# Case study: an antibody Fv against a DUF7667 family protein

The target is a DUF7667 family protein from Bacillales, and the sequence shown may be one domain of it: MYVVHRVAELLVLSQHRPLTEHEQKEWRESEQFLINREWNLAKLKNFSEMAHMTDDTEWQHEICEKLERMEEAQ

The starting antibody Fv, heavy chain then light chain, each numbered sequentially from its first residue: VH: EVQLQQSGPELVKPGASVKISCKASGYNFTVNDINWVKQSHGKSLEWIGDIFPGEDVISYNQKFKARATLTVDKSSSTAYMELRSLTSEDSAVYYCVKTEFYPLEPHITEVWGTGTTVTVSS VL: DIVMTQSPASLAVSLGQRATISCRASKSLDDDDDIFLHWYQQKPGQPPKLLIYLVSKLESGVPVRFSGSGSGTDFTLNIHPVEEEDVATYYCQHISLYLVTFGSGTKLEIK

The structures are computed models, and the direction of every change in binding was likewise predicted by computation, with no measurement to confirm it.

**Mutant 1.** Three mutations were made to the starting design, the first current lead: heavy N28D in CDR-H1, heavy P103F in CDR-H3 and light L37V in CDR-L1. Heavy N28 hydrogen-bonded to and packed against the target's E29, heavy P103 packed on the target's I35, and light L37 had no steady target contact. The mutant was predicted to bind much worse, so the lead stayed as it was. D28 kept a backbone hydrogen bond to E29 but brought a second negative charge beside it, a likely source of repulsion. F103 still packed on I35, V37 still touched nothing, and heavy Y102 lost its packing on the target's Q32. The three effects cannot be separated.

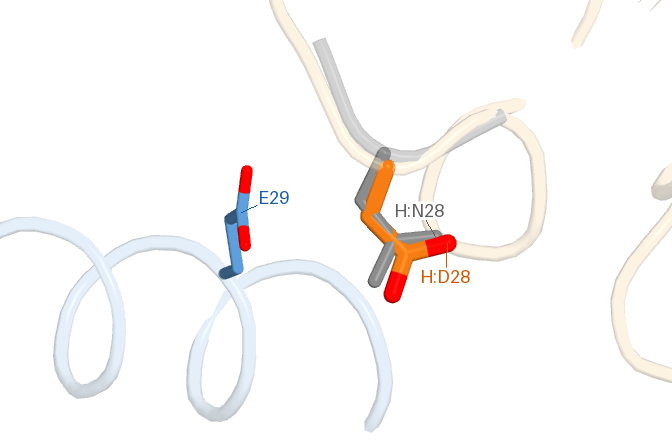
Heavy N28D beside the target's E29, with the old side chain in gray, the new one in orange and the target in blue. Dashes in these pictures mark polar contacts in a single prediction; the text goes by what most predictions agree on, which may be fewer bonds.

**Mutant 2.** Heavy V31R (CDR-H1), G54M (CDR-H2) and F101N (CDR-H3) came next. V31 packed on the target's E29, Q32 and F33, and its backbone hydrogen-bonded to N36. G54 lay near F33 with little contact, and the backbone of F101 hydrogen-bonded to Q32. By the model, this mutant was more likely to bind, and all three mutations were carried into the current lead. The R31 side chain reached the backbone of the target's Q74, while its own backbone kept the bond to N36. M54 packed on F33 and A73, and N101 hydrogen-bonded to N36 and packed on W39. The pose shifted, costing heavy N28 its contacts with E29. The larger side chains at 31 and 54 probably helped by covering more of the target, though no single mutation can be credited.

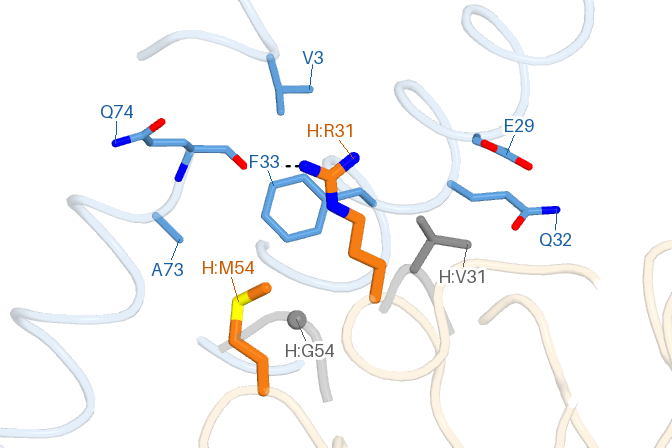
Heavy V31R and G54M, with the target's V3, E29, Q32, F33, A73 and Q74.

**Mutant 3.** Heavy E100D (CDR-H3) was paired with light I95V (CDR-L3). E100 hydrogen-bonded to and packed on the target's Q32, and I95 packed on W39. Predicted affinity was essentially unchanged, and the current lead was kept. D100 still packed on Q32 but lost its hydrogen bond, while V95 still packed on W39. Both replacements preserved the character of the original, charged in one case and nonpolar in the other, which may be why little changed.

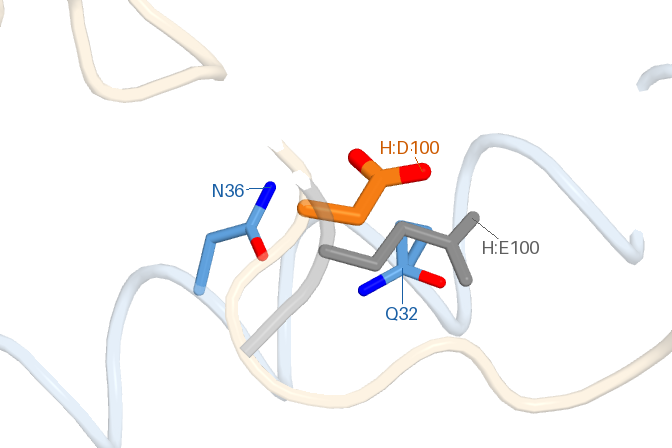
Heavy E100D, with the target's Q32 and N36.

**Mutant 4.** Heavy F52Y and S59V both fell in CDR-H2. F52 packed on the target's N36, R37, N40 and M70, and S59 hydrogen-bonded to K43. The pair was predicted to impair binding severely, and the lead did not change. The model gave no trustworthy pose, so no new contacts can be described. Tyrosine adds a polar hydroxyl to the ring and valine cannot replace serine's hydrogen bond; either could have contributed.

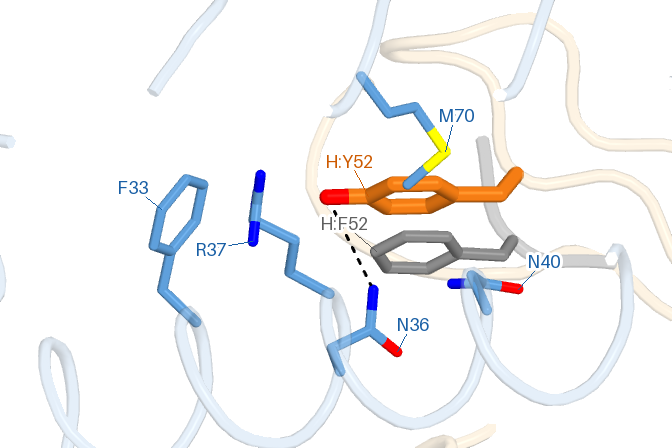
Heavy F52Y, with the target's F33, N36, R37, N40 and M70.

**Mutant 5.** Heavy D33S (CDR-H1) and Y102D (CDR-H3) were tried together. D33 hydrogen-bonded to the target's N40, whereas Y102 made only slight contact with I35. The combination was computed to be strongly unfavorable, leaving the lead in place. Again the pose was too uncertain to read. One plausible factor is the negative charge placed near nonpolar I35, but the loss of D33 may matter as much.

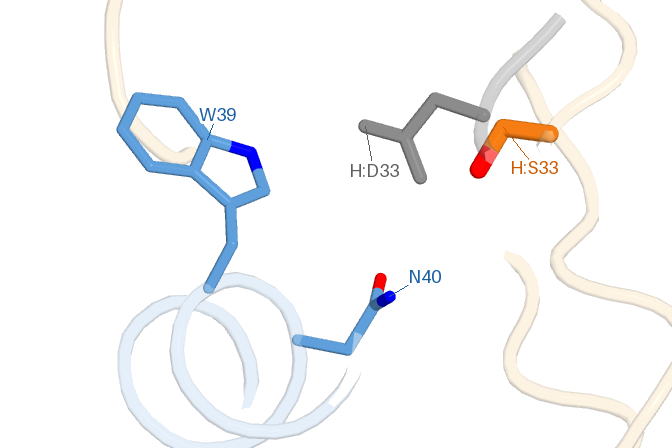
Heavy D33S, with the target's W39 and N40.

**Mutant 6.** Heavy F52L (CDR-H2) accompanied light L97R (CDR-L3). F52 packed on the target's N36, R37, N40 and M70; L97 packed on W39, A42 and K43. Predicted affinity decreased sharply, and the current lead remained. No reliable pose emerged. Leucine lacks the aromatic ring of F52, and arginine puts a charge where a nonpolar side chain had packed, so both changes are suspects.

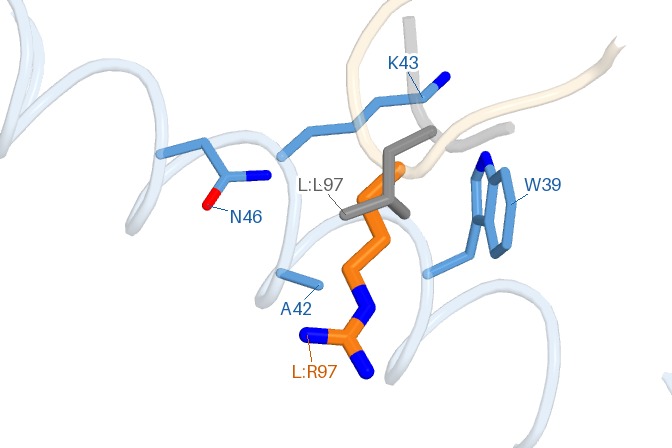
Light L97R, with the target's W39, A42, K43 and N46.

**Mutant 7.** Heavy E55P (CDR-H2) was combined with Y102H (CDR-H3). E55 formed a salt bridge with the target's R69, packed on K66, R69 and M70, and hydrogen-bonded to K66 through its backbone. Y102 still had only slight contact with I35. This mutant was predicted to bind far worse than the lead, which was retained. P55 kept the packing but lost the salt bridge and the backbone bond, and H102 gained nothing. The pose also shifted, with F52 losing R37 and N101 losing its bond to N36. Proline's lack of charge is a likely part of the cause.

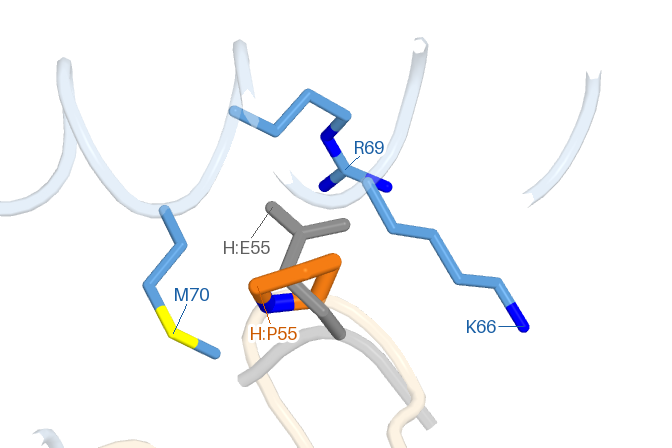
Heavy E55P, with the target's K66, R69 and M70.

**Mutant 8.** The mutations were heavy E55D (CDR-H2), heavy L104I (CDR-H3) and light S96P (CDR-L3). E55 held the contacts just described, L104 packed on the target's I35, and S96 lay near W39 with little contact. By the model, binding was much less likely, and the lead stood. With no dependable pose, the cause is open. Aspartate keeps the negative charge but is shorter, so it may not reach R69 as well.

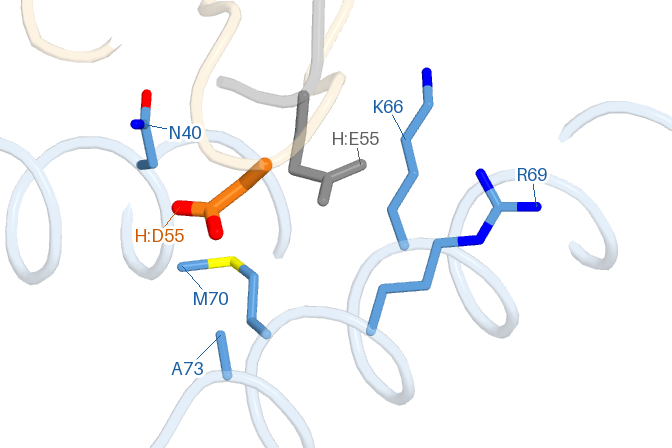
Heavy E55D, with the target's N40, K66, R69, M70 and A73.

**Mutant 9.** Heavy R31L (CDR-H1), heavy N101S (CDR-H3) and light L97D (CDR-L3) were introduced together. R31 packed on the target's F33 and hydrogen-bonded to N36 and Q74; N101 bonded to N36 and packed on W39; L97 packed on W39, A42 and K43. The outcome was a large predicted loss of affinity, and the lead was unchanged. L31 packed on E29, Q32 and F33 but lost Q74. S101 made little contact, and D97 kept only a backbone hydrogen bond to N46. Heavy D33 also lost N40 as the pose shifted. Replacing nonpolar L97 with a charged residue probably cost packing, alongside the other losses.

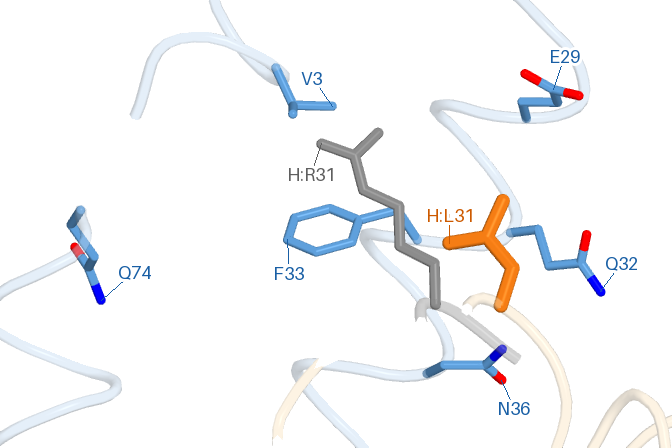
Heavy R31L, with the target's V3, E29, Q32, F33, N36 and Q74.

**Mutant 10.** Heavy K98G and E105R both altered CDR-H3. K98 was only loosely near the target's Q32, and E105 sat close to E31, a residue of like charge. The pair was predicted to bind worse, and the lead was kept. Neither G98 nor R105 made a steady target contact, so the opposite charge at 105 formed no salt bridge with E31. Heavy E100, N101 and L104 lost their packing on Q32, W39 and I35, which may account for the decline.

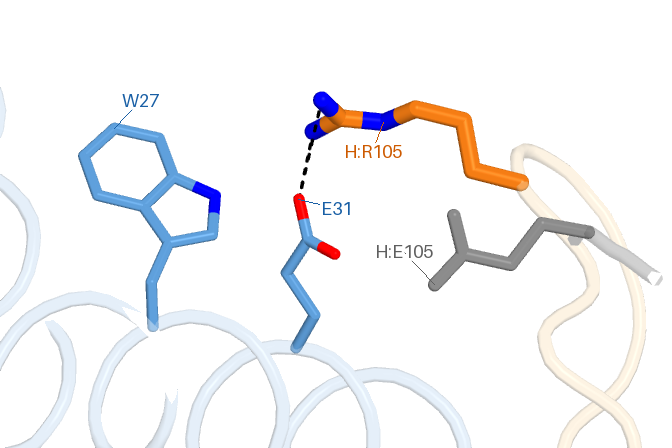
Heavy E105R, with the target's W27 and E31 and the old binder laid onto the new pose.

**Mutant 11.** Heavy F52M (CDR-H2), heavy T99D (CDR-H3) and light Y98N (CDR-L3) were combined. F52 packed on the target's N36, R37, N40 and M70, T99 was only marginally near N36, and Y98 hydrogen-bonded to and packed on N46. The change was computed to be highly unfavorable, so the lead persisted. No confident contacts could be assigned. Methionine is nonpolar but not aromatic, which may have weakened the packing at position 52.

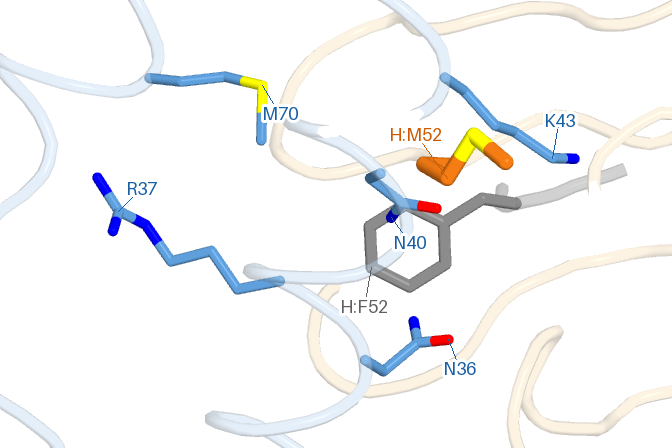
Heavy F52M, with the target's N36, R37, N40, K43 and M70.

**Mutant 12.** Heavy F52Y (CDR-H2) returned with heavy E105W (CDR-H3) and light L97P (CDR-L3). F52 and L97 held their usual packing, and E105 lay near like-charged E31. Binding was predicted to be greatly impaired, and the lead was not replaced. Y52 packed only on the target's N36 and N40, and P97 touched nothing steadily. W105 did pack on E31, Q32 and I35, but heavy D33 lost N40 in a shifted pose. The new tryptophan contacts apparently did not offset the packing lost at 52 and 97.

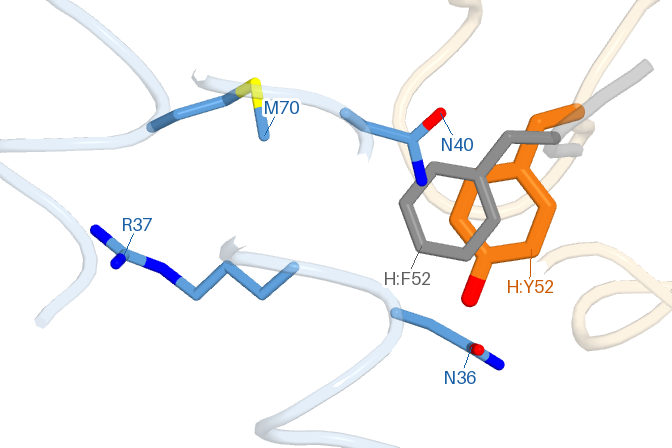
Heavy F52Y, with the target's N36, R37, N40 and M70.

**Mutant 13.** Heavy L104I (CDR-H3) and light I95Y (CDR-L3) were made together. L104 packed on the target's I35, and I95 on W39. The model strongly disfavored this mutant, and the lead continued. Neither new residue kept a steady contact, and R31 lost its bonds to N36 and Q74 as the pose shifted. Leucine and isoleucine are much alike, so the contacts alone do not explain the size of the drop; tyrosine's greater bulk and polarity at 95 may have contributed.

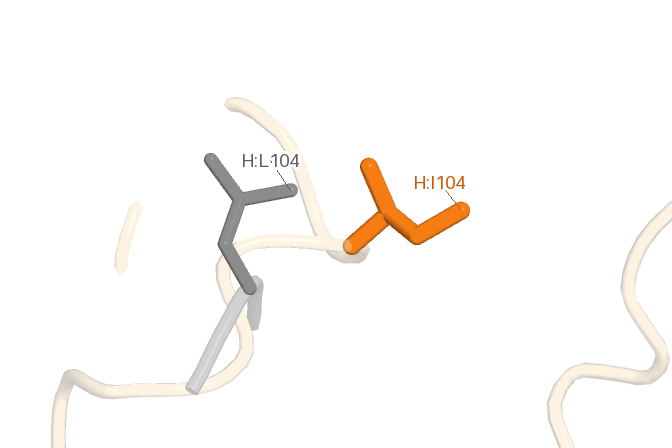
Heavy L104I, with the old binder laid onto the new pose and no target residue close enough to be drawn.

**Mutant 14.** Heavy F52H and E55D in CDR-H2 joined E100G in CDR-H3. F52 packed on the target's N36, R37, N40 and M70; E55 paired with R69 and contacted K66 and M70; E100 hydrogen-bonded to and packed on Q32. Predicted affinity fell steeply, and the lead was retained. The pose was not reliable enough to interpret. Histidine is aromatic but more polar than phenylalanine, a possible handicap at 52.

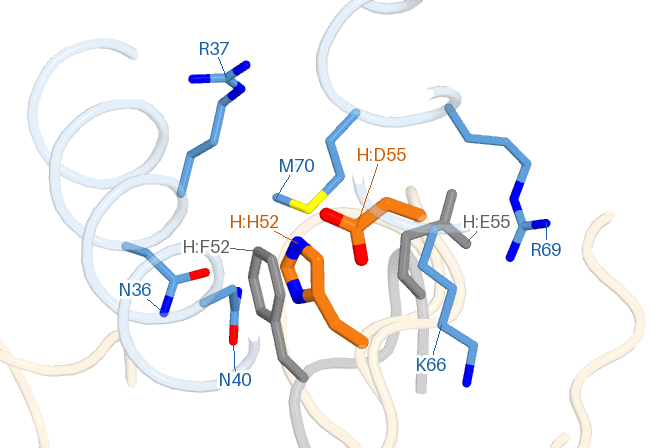
Heavy F52H and E55D, with the target's N36, R37, N40, K66, R69 and M70.

**Mutant 15.** Heavy Y102V (CDR-H3) and light Y98T (CDR-L3) were paired. Y102 made slight contact with the target's I35, while Y98 hydrogen-bonded to and packed on N46. The mutant was predicted to improve binding, and both mutations entered the current lead. V102 packed on I35 and W39, whereas T98 retained little contact with N46. F52 lost R37 and N101 lost its bond to N36. Compact, nonpolar valine probably suited the nonpolar surface of I35 and W39, though its effect was not isolated from that of Y98T.

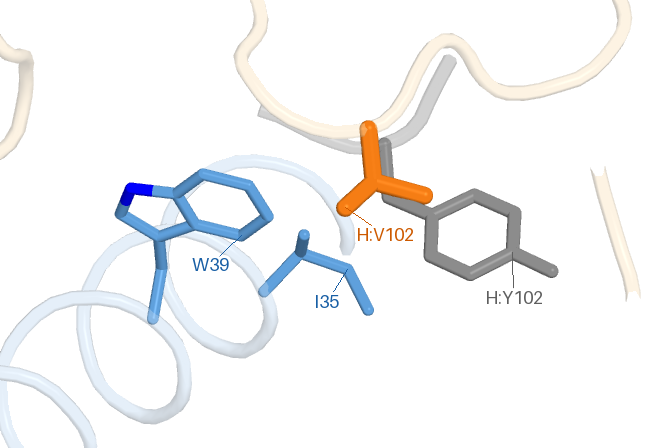
Heavy Y102V, with the target's I35 and W39.

**Mutant 16.** Light F36A (CDR-L1), S96G and L97F (both CDR-L3) were combined. F36 packed on the target's W39, S96 lay near it, and L97 packed on W39, A42 and K43. Binding was predicted to be about the same, so the lead was kept. A36 lost its contact and G96 changed little, while F97 held L97's contacts and added N46. The larger nonpolar side chain at 97 may have balanced the loss at 36.

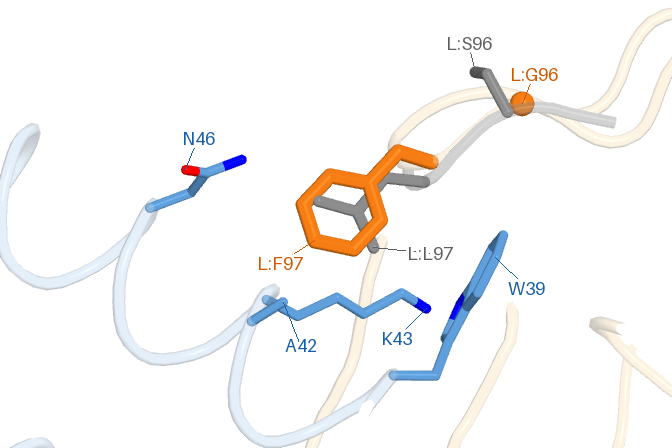
Light L97F and S96G, with the target's W39, A42, K43 and N46.

The overall best was therefore the lead set by mutant 15, carrying heavy V31R, G54M, F101N and Y102V and light Y98T. It was predicted to bind better than the starting design, with moderate confidence in its interface: VH: EVQLQQSGPELVKPGASVKISCKASGYNFTRNDINWVKQSHGKSLEWIGDIFPMEDVISYNQKFKARATLTVDKSSSTAYMELRSLTSEDSAVYYCVKTENVPLEPHITEVWGTGTTVTVSS VL: DIVMTQSPASLAVSLGQRATISCRASKSLDDDDDIFLHWYQQKPGQPPKLLIYLVSKLESGVPVRFSGSGSGTDFTLNIHPVEEEDVATYYCQHISLTLVTFGSGTKLEIK

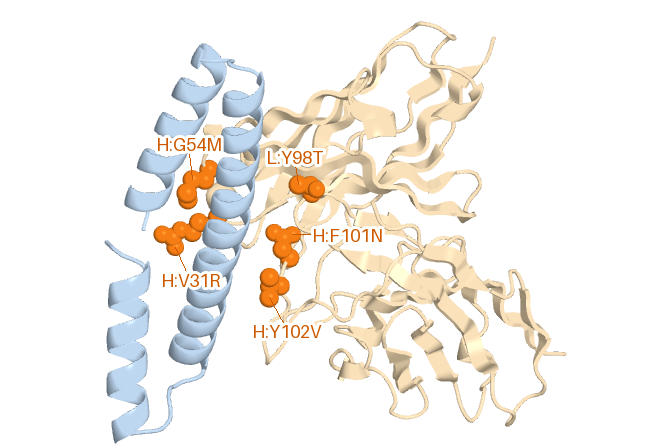
The whole final complex, with the target in pale blue, the binder in pale orange and the side chains that differ from the start as orange spheres.

**What this target wants from a binder.** The predictions favored a nonpolar center flanked by charged and polar contacts. Heavy position 52 appeared to want phenylalanine: tyrosine, leucine, methionine and histidine all accompanied large predicted losses, though always with other mutations. Around the target's W39 and I35, nonpolar side chains were favored. Valine at heavy 102 came with a gain, while aspartate and histidine came with losses; at light 97, leucine or phenylalanine was tolerated in company where arginine, aspartate and proline were not. Leucine at heavy 104 also looked worth keeping, although isoleucine was never tested alone.

At the edges, glutamate at heavy 55 paired with R69, and neither proline nor shorter aspartate served in its place in the combinations tried. Heavy D33 and D50 reached N40 and K43; D50 was never varied, so its importance is only inferred. Arginine at heavy 31 and methionine at heavy 54 arrived with a gain, but as a group. The predictions advise against added negative charge near E29, and against charge or proline where light L97 packs. Because nearly every lesson comes from combined mutations, single mutations would be the natural next test.